A binder for methyltransferase type 11 from Hyphomicrobiales faces a chemically mixed site, where oily side chains lie among arginines and small polar groups. It has to cover the oily surface without stranding charged groups away from water or a partner.

Target: MTDIAQGFRDADGGMLQELTHCLGVLNDLPLFRSYKARTWAALGVRDGDKVVDVACGTGFDVIEMAKRFPAAEIFGVDRSEGLLGAARSRAQGLGNVRFLQANADRLPLQTDAFDGARIDRALQHIEDPRASLREMVRVTRPGGRIVAAEPDWGTFVLYNGAGAASAKMSEVWLRSFRNPFVGRELGVMLDECGVTDLQCEAHALATTDLACADAVFDLPRLCRNCVEAGVLTPQQADLWRENALAVSEKGAFFAGVNILTFHGTVSA

Starting minibinder, 82 residues: SAEERREKYLKELKPALEAMAKLGEPMYFVLQFFADYWETHKDDISRDDMKDLLVDYFKAYFGIEFDDDEADKAADVLFPED

Structure prediction before any mutation:
Amino acid sequence: MTDIAQGFRDADGGMLQELTHCLGVLNDLPLFRSYKARTWAALGVRDGDKVVDVACGTGFDVIEMAKRFPAAEIFGVDRSEGLLGAARSRAQGLGNVRFLQANADRLPLQTDAFDGARIDRALQHIEDPRASLREMVRVTRPGGRIVAAEPDWGTFVLYNGAGAASAKMSEVWLRSFRNPFVGRELGVMLDECGVTDLQCEAHALATTDLACADAVFDLPRLCRNCVEAGVLTPQQADLWRENALAVSEKGAFFAGVNILTFHGTVSA
Amino acid sequence: SAEERREKYLKELKPALEAMAKLGEPMYFVLQFFADYWETHKDDISRDDMKDLLVDYFKAYFGIEFDDDEADKAADVLFPED
Repeated sequence: MTDIAQGFRDADGGMLQELTHCLGVLNDLPLFRSYKARTWAALGVRDGDKVVDVACGTGFDVIEMAKRFPAAEIFGVDRSEGLLGAARSRAQGLGNVRFLQANADRLPLQTDAFDGARIDRALQHIEDPRASLREMVRVTRPGGRIVAAEPDWGTFVLYNGAGAASAKMSEVWLRSFRNPFVGRELGVMLDECGVTDLQCEAHALATTDLACADAVFDLPRLCRNCVEAGVLTPQQADLWRENALAVSEKGAFFAGVNILTFHGTVSA
Repeated sequence: SAEERREKYLKELKPALEAMAKLGEPMYFVLQFFADYWETHKDDISRDDMKDLLVDYFKAYFGIEFDDDEADKAADVLFPED
């Protein structure tokens, strides 16, 4: 069995240099920082408000919002006790954070109890996105804010000069998601739930750096999955990778996706 | 005690990492989690503990094996000791 880590090491340490570069970008100019901050701002949080982050994971956004809005109460909900254990531990010392275990489609929260509700990169994995959005609207008072941010994986682009192979890889990537197109669907779903004054912001997550693309889009795993699925031969995957490295050195590689943030106001 | 806190946090980390793996979290967010967790708990857990967890996660879920030098370089970036 050929290990992908073996292949990276055999490439003269290139994987480690690429990983170190990507780690530096993570620390100095995180690709995701600007869109997340705009989702926090779109909630319109005021002193005394209660807001909930649905499917909050390890609580990154809950913790950042709690620091940004110290006079507001920030709730995080996630189905995973494992993720919430880490979230609670990371939130030690913050007096305005609460974490609850629940599925997004059945929130243990009272109707109209919140001033805002947010969900980010979770509906793409959730069995019934509409049910989750209806719950977010239910718990948010009339006049409160709803914010939903999701990729539209139909806008996922890989290009190394060989369009056909890149297109096949993009197709395999979509199989990783239960709802790969949910980002473009948010506006209609929110309108159906009674959210008004809808606005959409598009954030292009794009890089010409193959190492960053590897970290963001899991390209080594994608290549492996394409071979295992019979969509590419091992030789085709190796060639795609060689070409991607060559064009990346010239700044000509491209990988990207649009993250769509829809937000609006719960109607009376 | 310090050893009790260390054991508590290491025991807490494993279910979180397993949940992230089950979700198929991209490497970028896994690295962000490791760095953020270190920043919060660096007084109670060691760099070597975090490095060992990182190495194990990458082998198990990304198929990437670090040698010792590679692991140290990654730890220098993710787990700074200021």

All structures and binding changes here are computed, and none has been checked by experiment. Each design is compared with the baseline, the best design so far.

## Design 1

Q: Binder F29 rests on target F32 and R121, and binder F33 on target T58 and A86. How do F to L at position 29 and F to H at position 33 affect binding?

A: Very unfavourably, by prediction. No reliable bound arrangement emerges. Lost hydrophobic contact is a plausible cause, though neither substitution is isolated here.

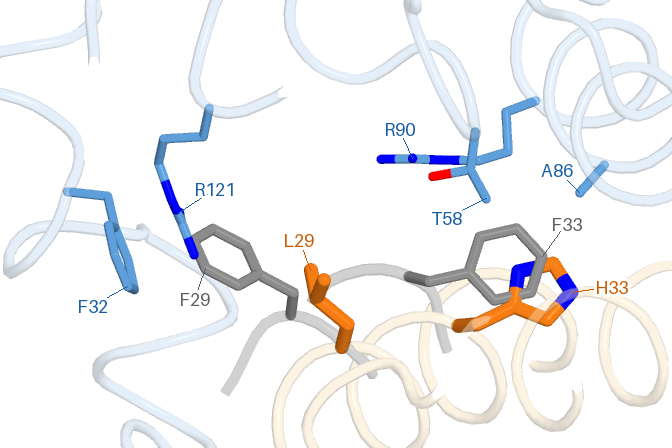
F to L at 29 and F to H at 33 near target F32, T58, A86 and R121, with old side chains gray, new ones orange and target residues blue. Here and below, any dashes link polar atoms that lie close in one sampled model; the text goes by what most predictions agree on, which may be fewer bonds.

## Design 2

Q: Is binding better after F to M at position 29 alone, replacing the ring against target F32 and R121?

A: No, it is predicted to be far worse, and the binder's placement is uncertain. Methionine is also oily, so the ring's flat shape probably matters.

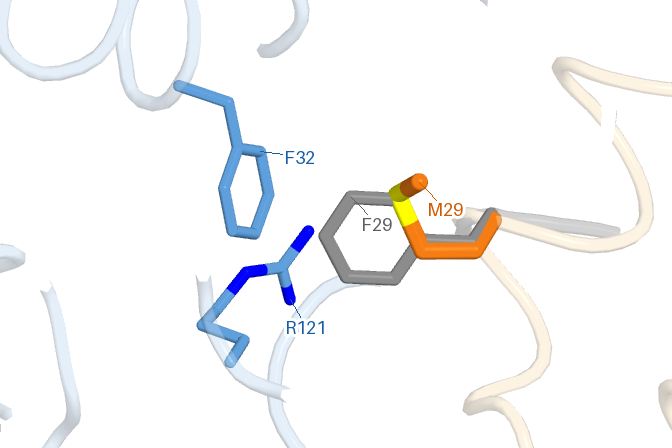
F to M at 29, beside target F32 and R121.

## Design 3

Q: Binder L23 and K73 only graze target L83 and L16, respectively. Is L to E at position 23, with K to I at position 73, an upgrade?

A: No, a large predicted downgrade. There are no trustworthy contacts to explain it, though a charge near the target's oily L83 may be costly.

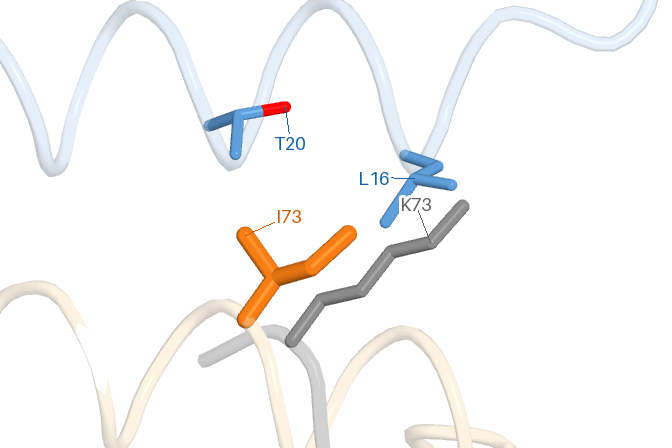
K to I at 73, near target L16 and T20.

## Design 4

Q: Binder M20 lies against target L83, and binder F66, in a loop, against target L19. Are M to F at position 20 and F to W at position 66 bad news?

A: Yes, predicted binding suffers. Both contacts survive, while binder F20 adds target T58 and binder Y28 adds target L31. The contacts do not explain the loss: touching more need not mean fitting better.

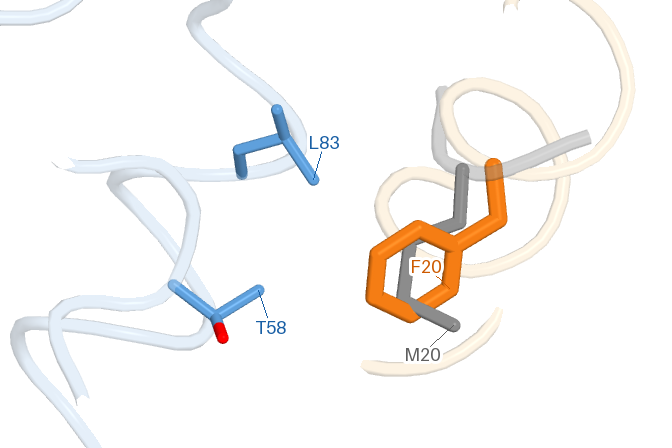
M to F at 20, beside target T58 and L83.

## Design 5

Q: Binder Y28 nestles among target L26, F32, A215 and V216, with a backbone hydrogen bond to A215; binder Q32 brushes target L26 and F60. Which binds more strongly, the baseline or a design with Y to A at position 28 and Q to V at position 32?

A: The baseline is predicted to. The variant cannot be placed confidently. Removing the large ring may leave a gap, but the valine could also contribute.

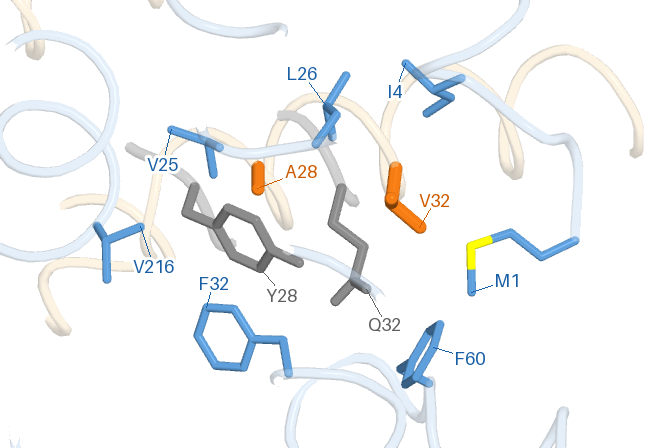
Y to A at 28 and Q to V at 32, near target L26, F32, F60 and V216.

## Design 6

Q: Binder F29 meets target F32 and R121, and binder Y37 leans on target R90. Does F to D at position 29, with Y to S at position 37, sacrifice binding strength?

A: Yes, the predicted sacrifice is large, and no dependable complex results. Small polar groups probably cannot replace the surface these rings cover.

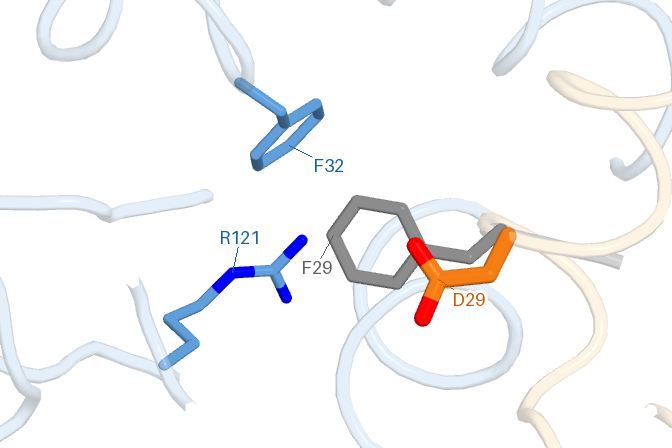
F to D at 29, beside target F32 and R121.

## Design 7

Q: Binder E12, in helix 1, sits against target G85 and A86 and hydrogen-bonds to target S89. What is the effect of E to D at position 12?

A: Unfavourable: predicted binding falls, so the starting design remains the baseline. The new contacts are uncertain. The shorter acid may reach its partner less easily in this setting.

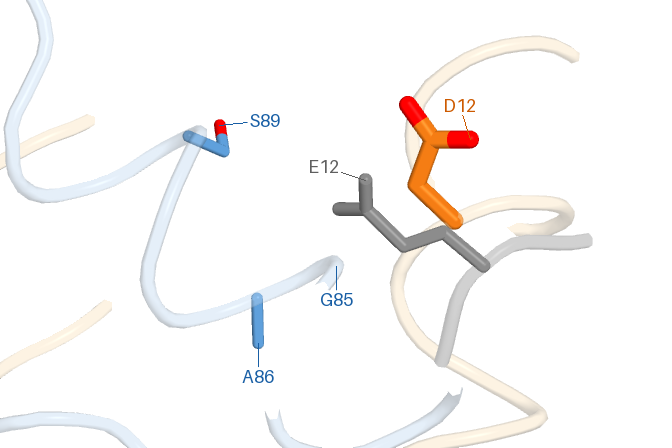
E to D at 12, near target G85, A86 and S89.

## Design 8

Q: Binder H41 touches target S89 and R90, hydrogen-bonding to the serine; binder A74, in helix 4, skims target L23. Is binding better after H to L at position 41 and A to V at position 74?

A: Better, yes, as computed, and both substitutions enter the baseline. Binder L41 only grazes target S89, but binder V74 now presses on target L23. Binder Y9 gains target S89 and a hydrogen bond to Q92, and binder Y37 gains target A86. Fuller packing may explain the gain, though neither substitution can claim it alone.

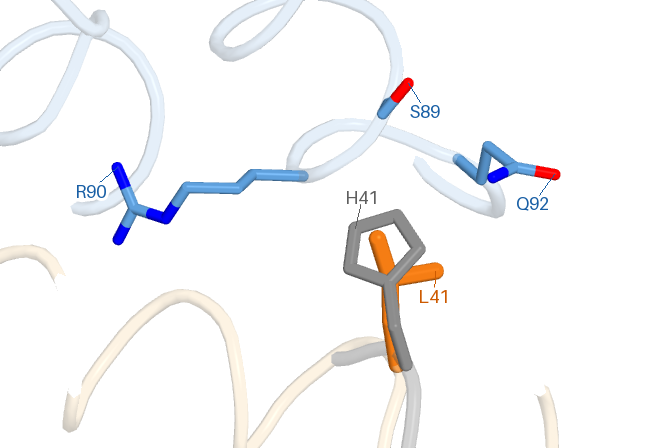
H to L at 41, near target S89, R90 and Q92.

## Design 9

Q: Binder E12 hydrogen-bonds to target S89, and the backbone of binder E65 to target R9. Is E to F at position 12, with E to D at position 65, an upgrade?

A: No, a predicted downgrade. Binder F12 covers target G85 and S89 without the hydrogen bond, and binder D65 scarcely reaches target R9. Salt bridges to target R90 and R121 also disappear. These polar losses may outweigh the gains, which include a hydrogen bond from binder Y37 to target S89.

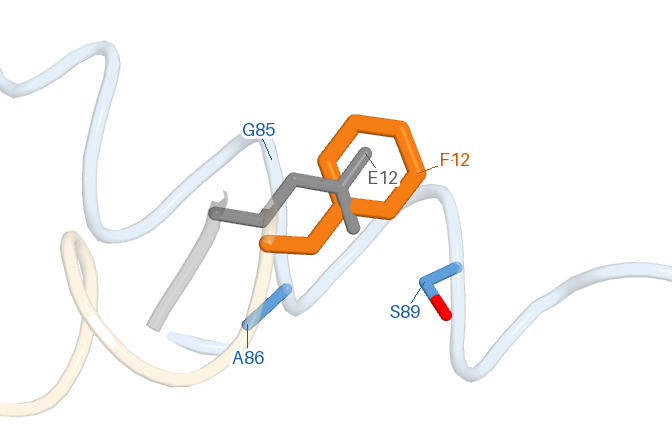
E to F at 12, near target G85, A86 and S89.

## Design 10

Q: Is F to G at position 29, the binder residue against target F32 and R121, bad news for binding?

A: Yes, very bad news in the prediction. Glycine makes no lasting contact, and binder E25 loses its salt bridge to target R121. Removing the side chain probably leaves a cavity and may loosen helix 2.

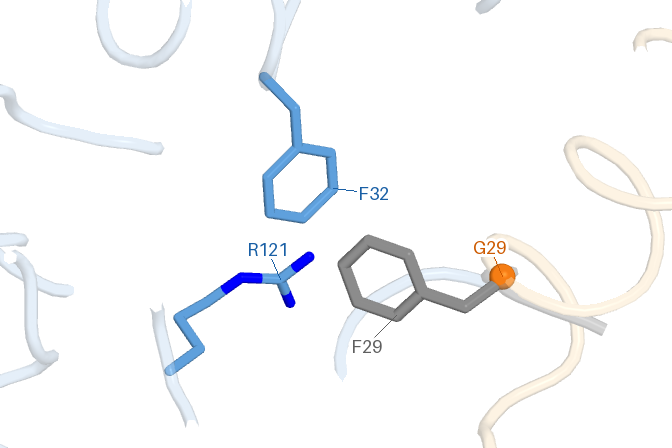
F to G at 29, beside target F32 and R121.

## Design 11

Q: The baseline now carries L41 and V74, and its E12 hydrogen-bonds to target S89. Rank E to D at position 12 against it: which binds more strongly?

A: The variant is predicted to be stronger, and D12 is kept. It holds the hydrogen bond and touches target G85. Binder K8 and the backbone of binder G24 gain hydrogen bonds to target S89 and R221, respectively, although salt bridges to target R90 and R121 vanish. This same substitution loses in design 7, so L41 and V74 may seat the binder in a way that suits a shorter acid.

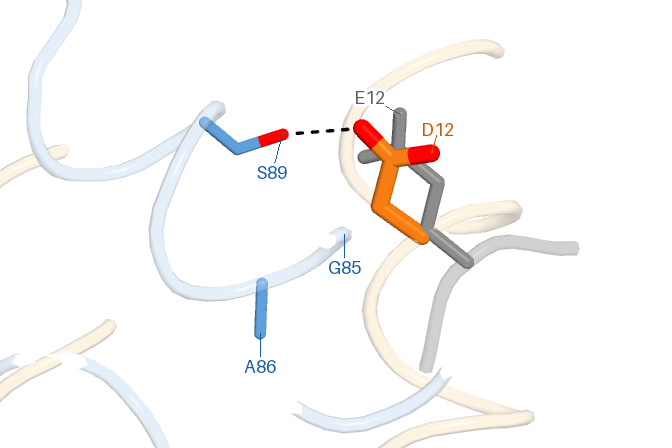
E to D at 12, with target G85, A86 and S89.

## Design 12

Q: Binder P26, in the loop before helix 2, lightly touches target A215, V216 and D218; binder L31 rests on target L23 and L26. Do P to V at position 26 and L to S at position 31 sacrifice strength?

A: Yes, predicted strength drops sharply, leaving no convincing complex. Losing proline's rigidity, leucine's oily contact or both could be responsible.

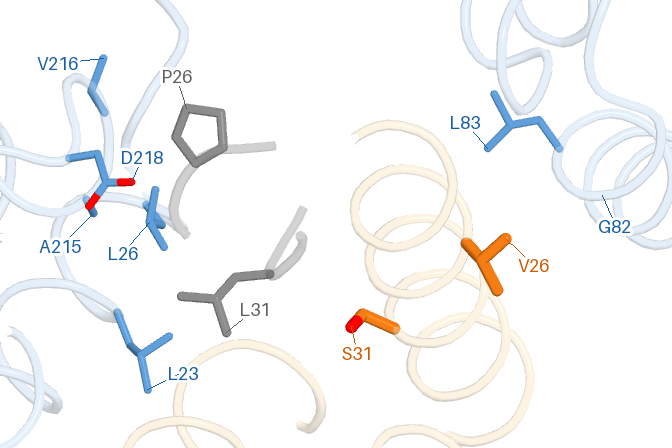
P to V at 26 and L to S at 31, overlaid on the earlier design's pose, near target L23, L26, A215 and V216.

## Design 13

Q: Binder T40, in helix 2, touches and hydrogen-bonds to target R90; binder K73 lies against target L16. Characterise the effect of T to D at position 40 with K to A at position 73.

A: Strongly favourable for predicted binding, and both are carried forward. Binder D40 forms salt bridges with target K67 and R90, while binder A73 makes no steady contact. Binder D36 regains its bridge to target R90, and binder Q32 meets target R33. Charge pairing is a likely reason, although the alanine may contribute.

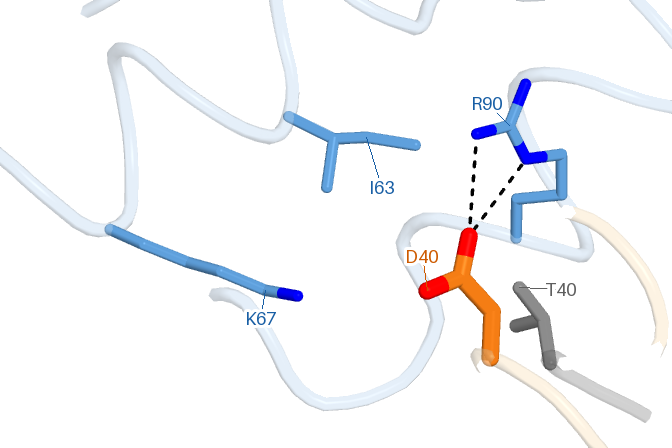
T to D at 40, near target I63, K67 and R90.

## Design 14

Q: Binder D40 pairs with target K67 and R90, and binder L41 rests on target S89. Is binding better after D to T at position 40 and L to H at position 41?

A: No, it is predicted to be far worse, with no clear binding geometry. Restoring these starting residues removes the acid, probably costing its salt bridges, but histidine's share cannot be separated.

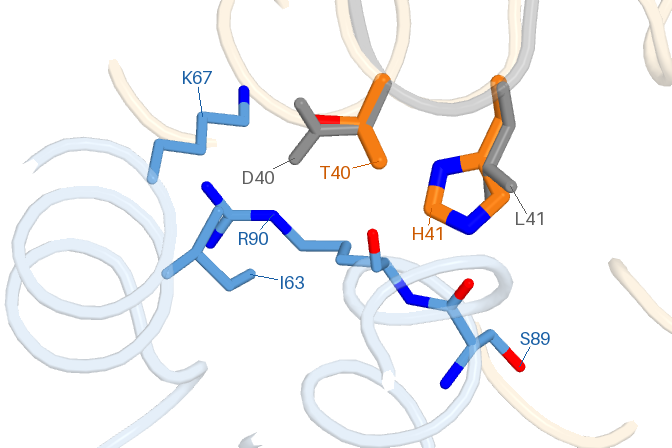
D to T at 40 and L to H at 41, overlaid on the earlier design's pose, near target K67, S89 and R90.

## What the target wants

The best overall is design 13, carrying D12, D40, L41, A73 and V74, and it is predicted to bind far better than the start.

Final sequence: SAEERREKYLKDLKPALEAMAKLGEPMYFVLQFFADYWEDLKDDISRDDMKDLLVDYFKAYFGIEFDDDEADAVADVLFPED

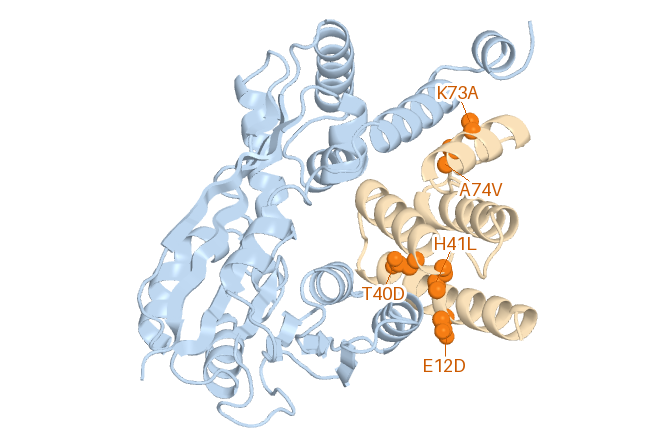
The final complex, with the target pale blue, the binder pale orange and side chains that differ from the start as orange spheres.

The predictions favor an aromatic face on binder helix 2. The clearest case is phenylalanine at 29, against target F32 and R121, where even methionine fares badly. Binder Y28, F33 and Y37 extend that face, though their substitutions are tested only in pairs. The backbones of binder M27 and Y28 hydrogen-bond to target A215.

Around this core, the predictions favor acids at binder 36 and 40, facing the target's basic R33, K67 and R90. They also favor leucine at binder 41 together with valine at 74 and, with those present, a short acid at 12 to meet target S89.

They disfavor replacing the helix 2 rings, and also the paired changes that add aromatic bulk at binder 20 and 66 or put polar residues in place of binder L23 or L31. A substitution should be judged in its current setting, since changes elsewhere can reverse its predicted effect.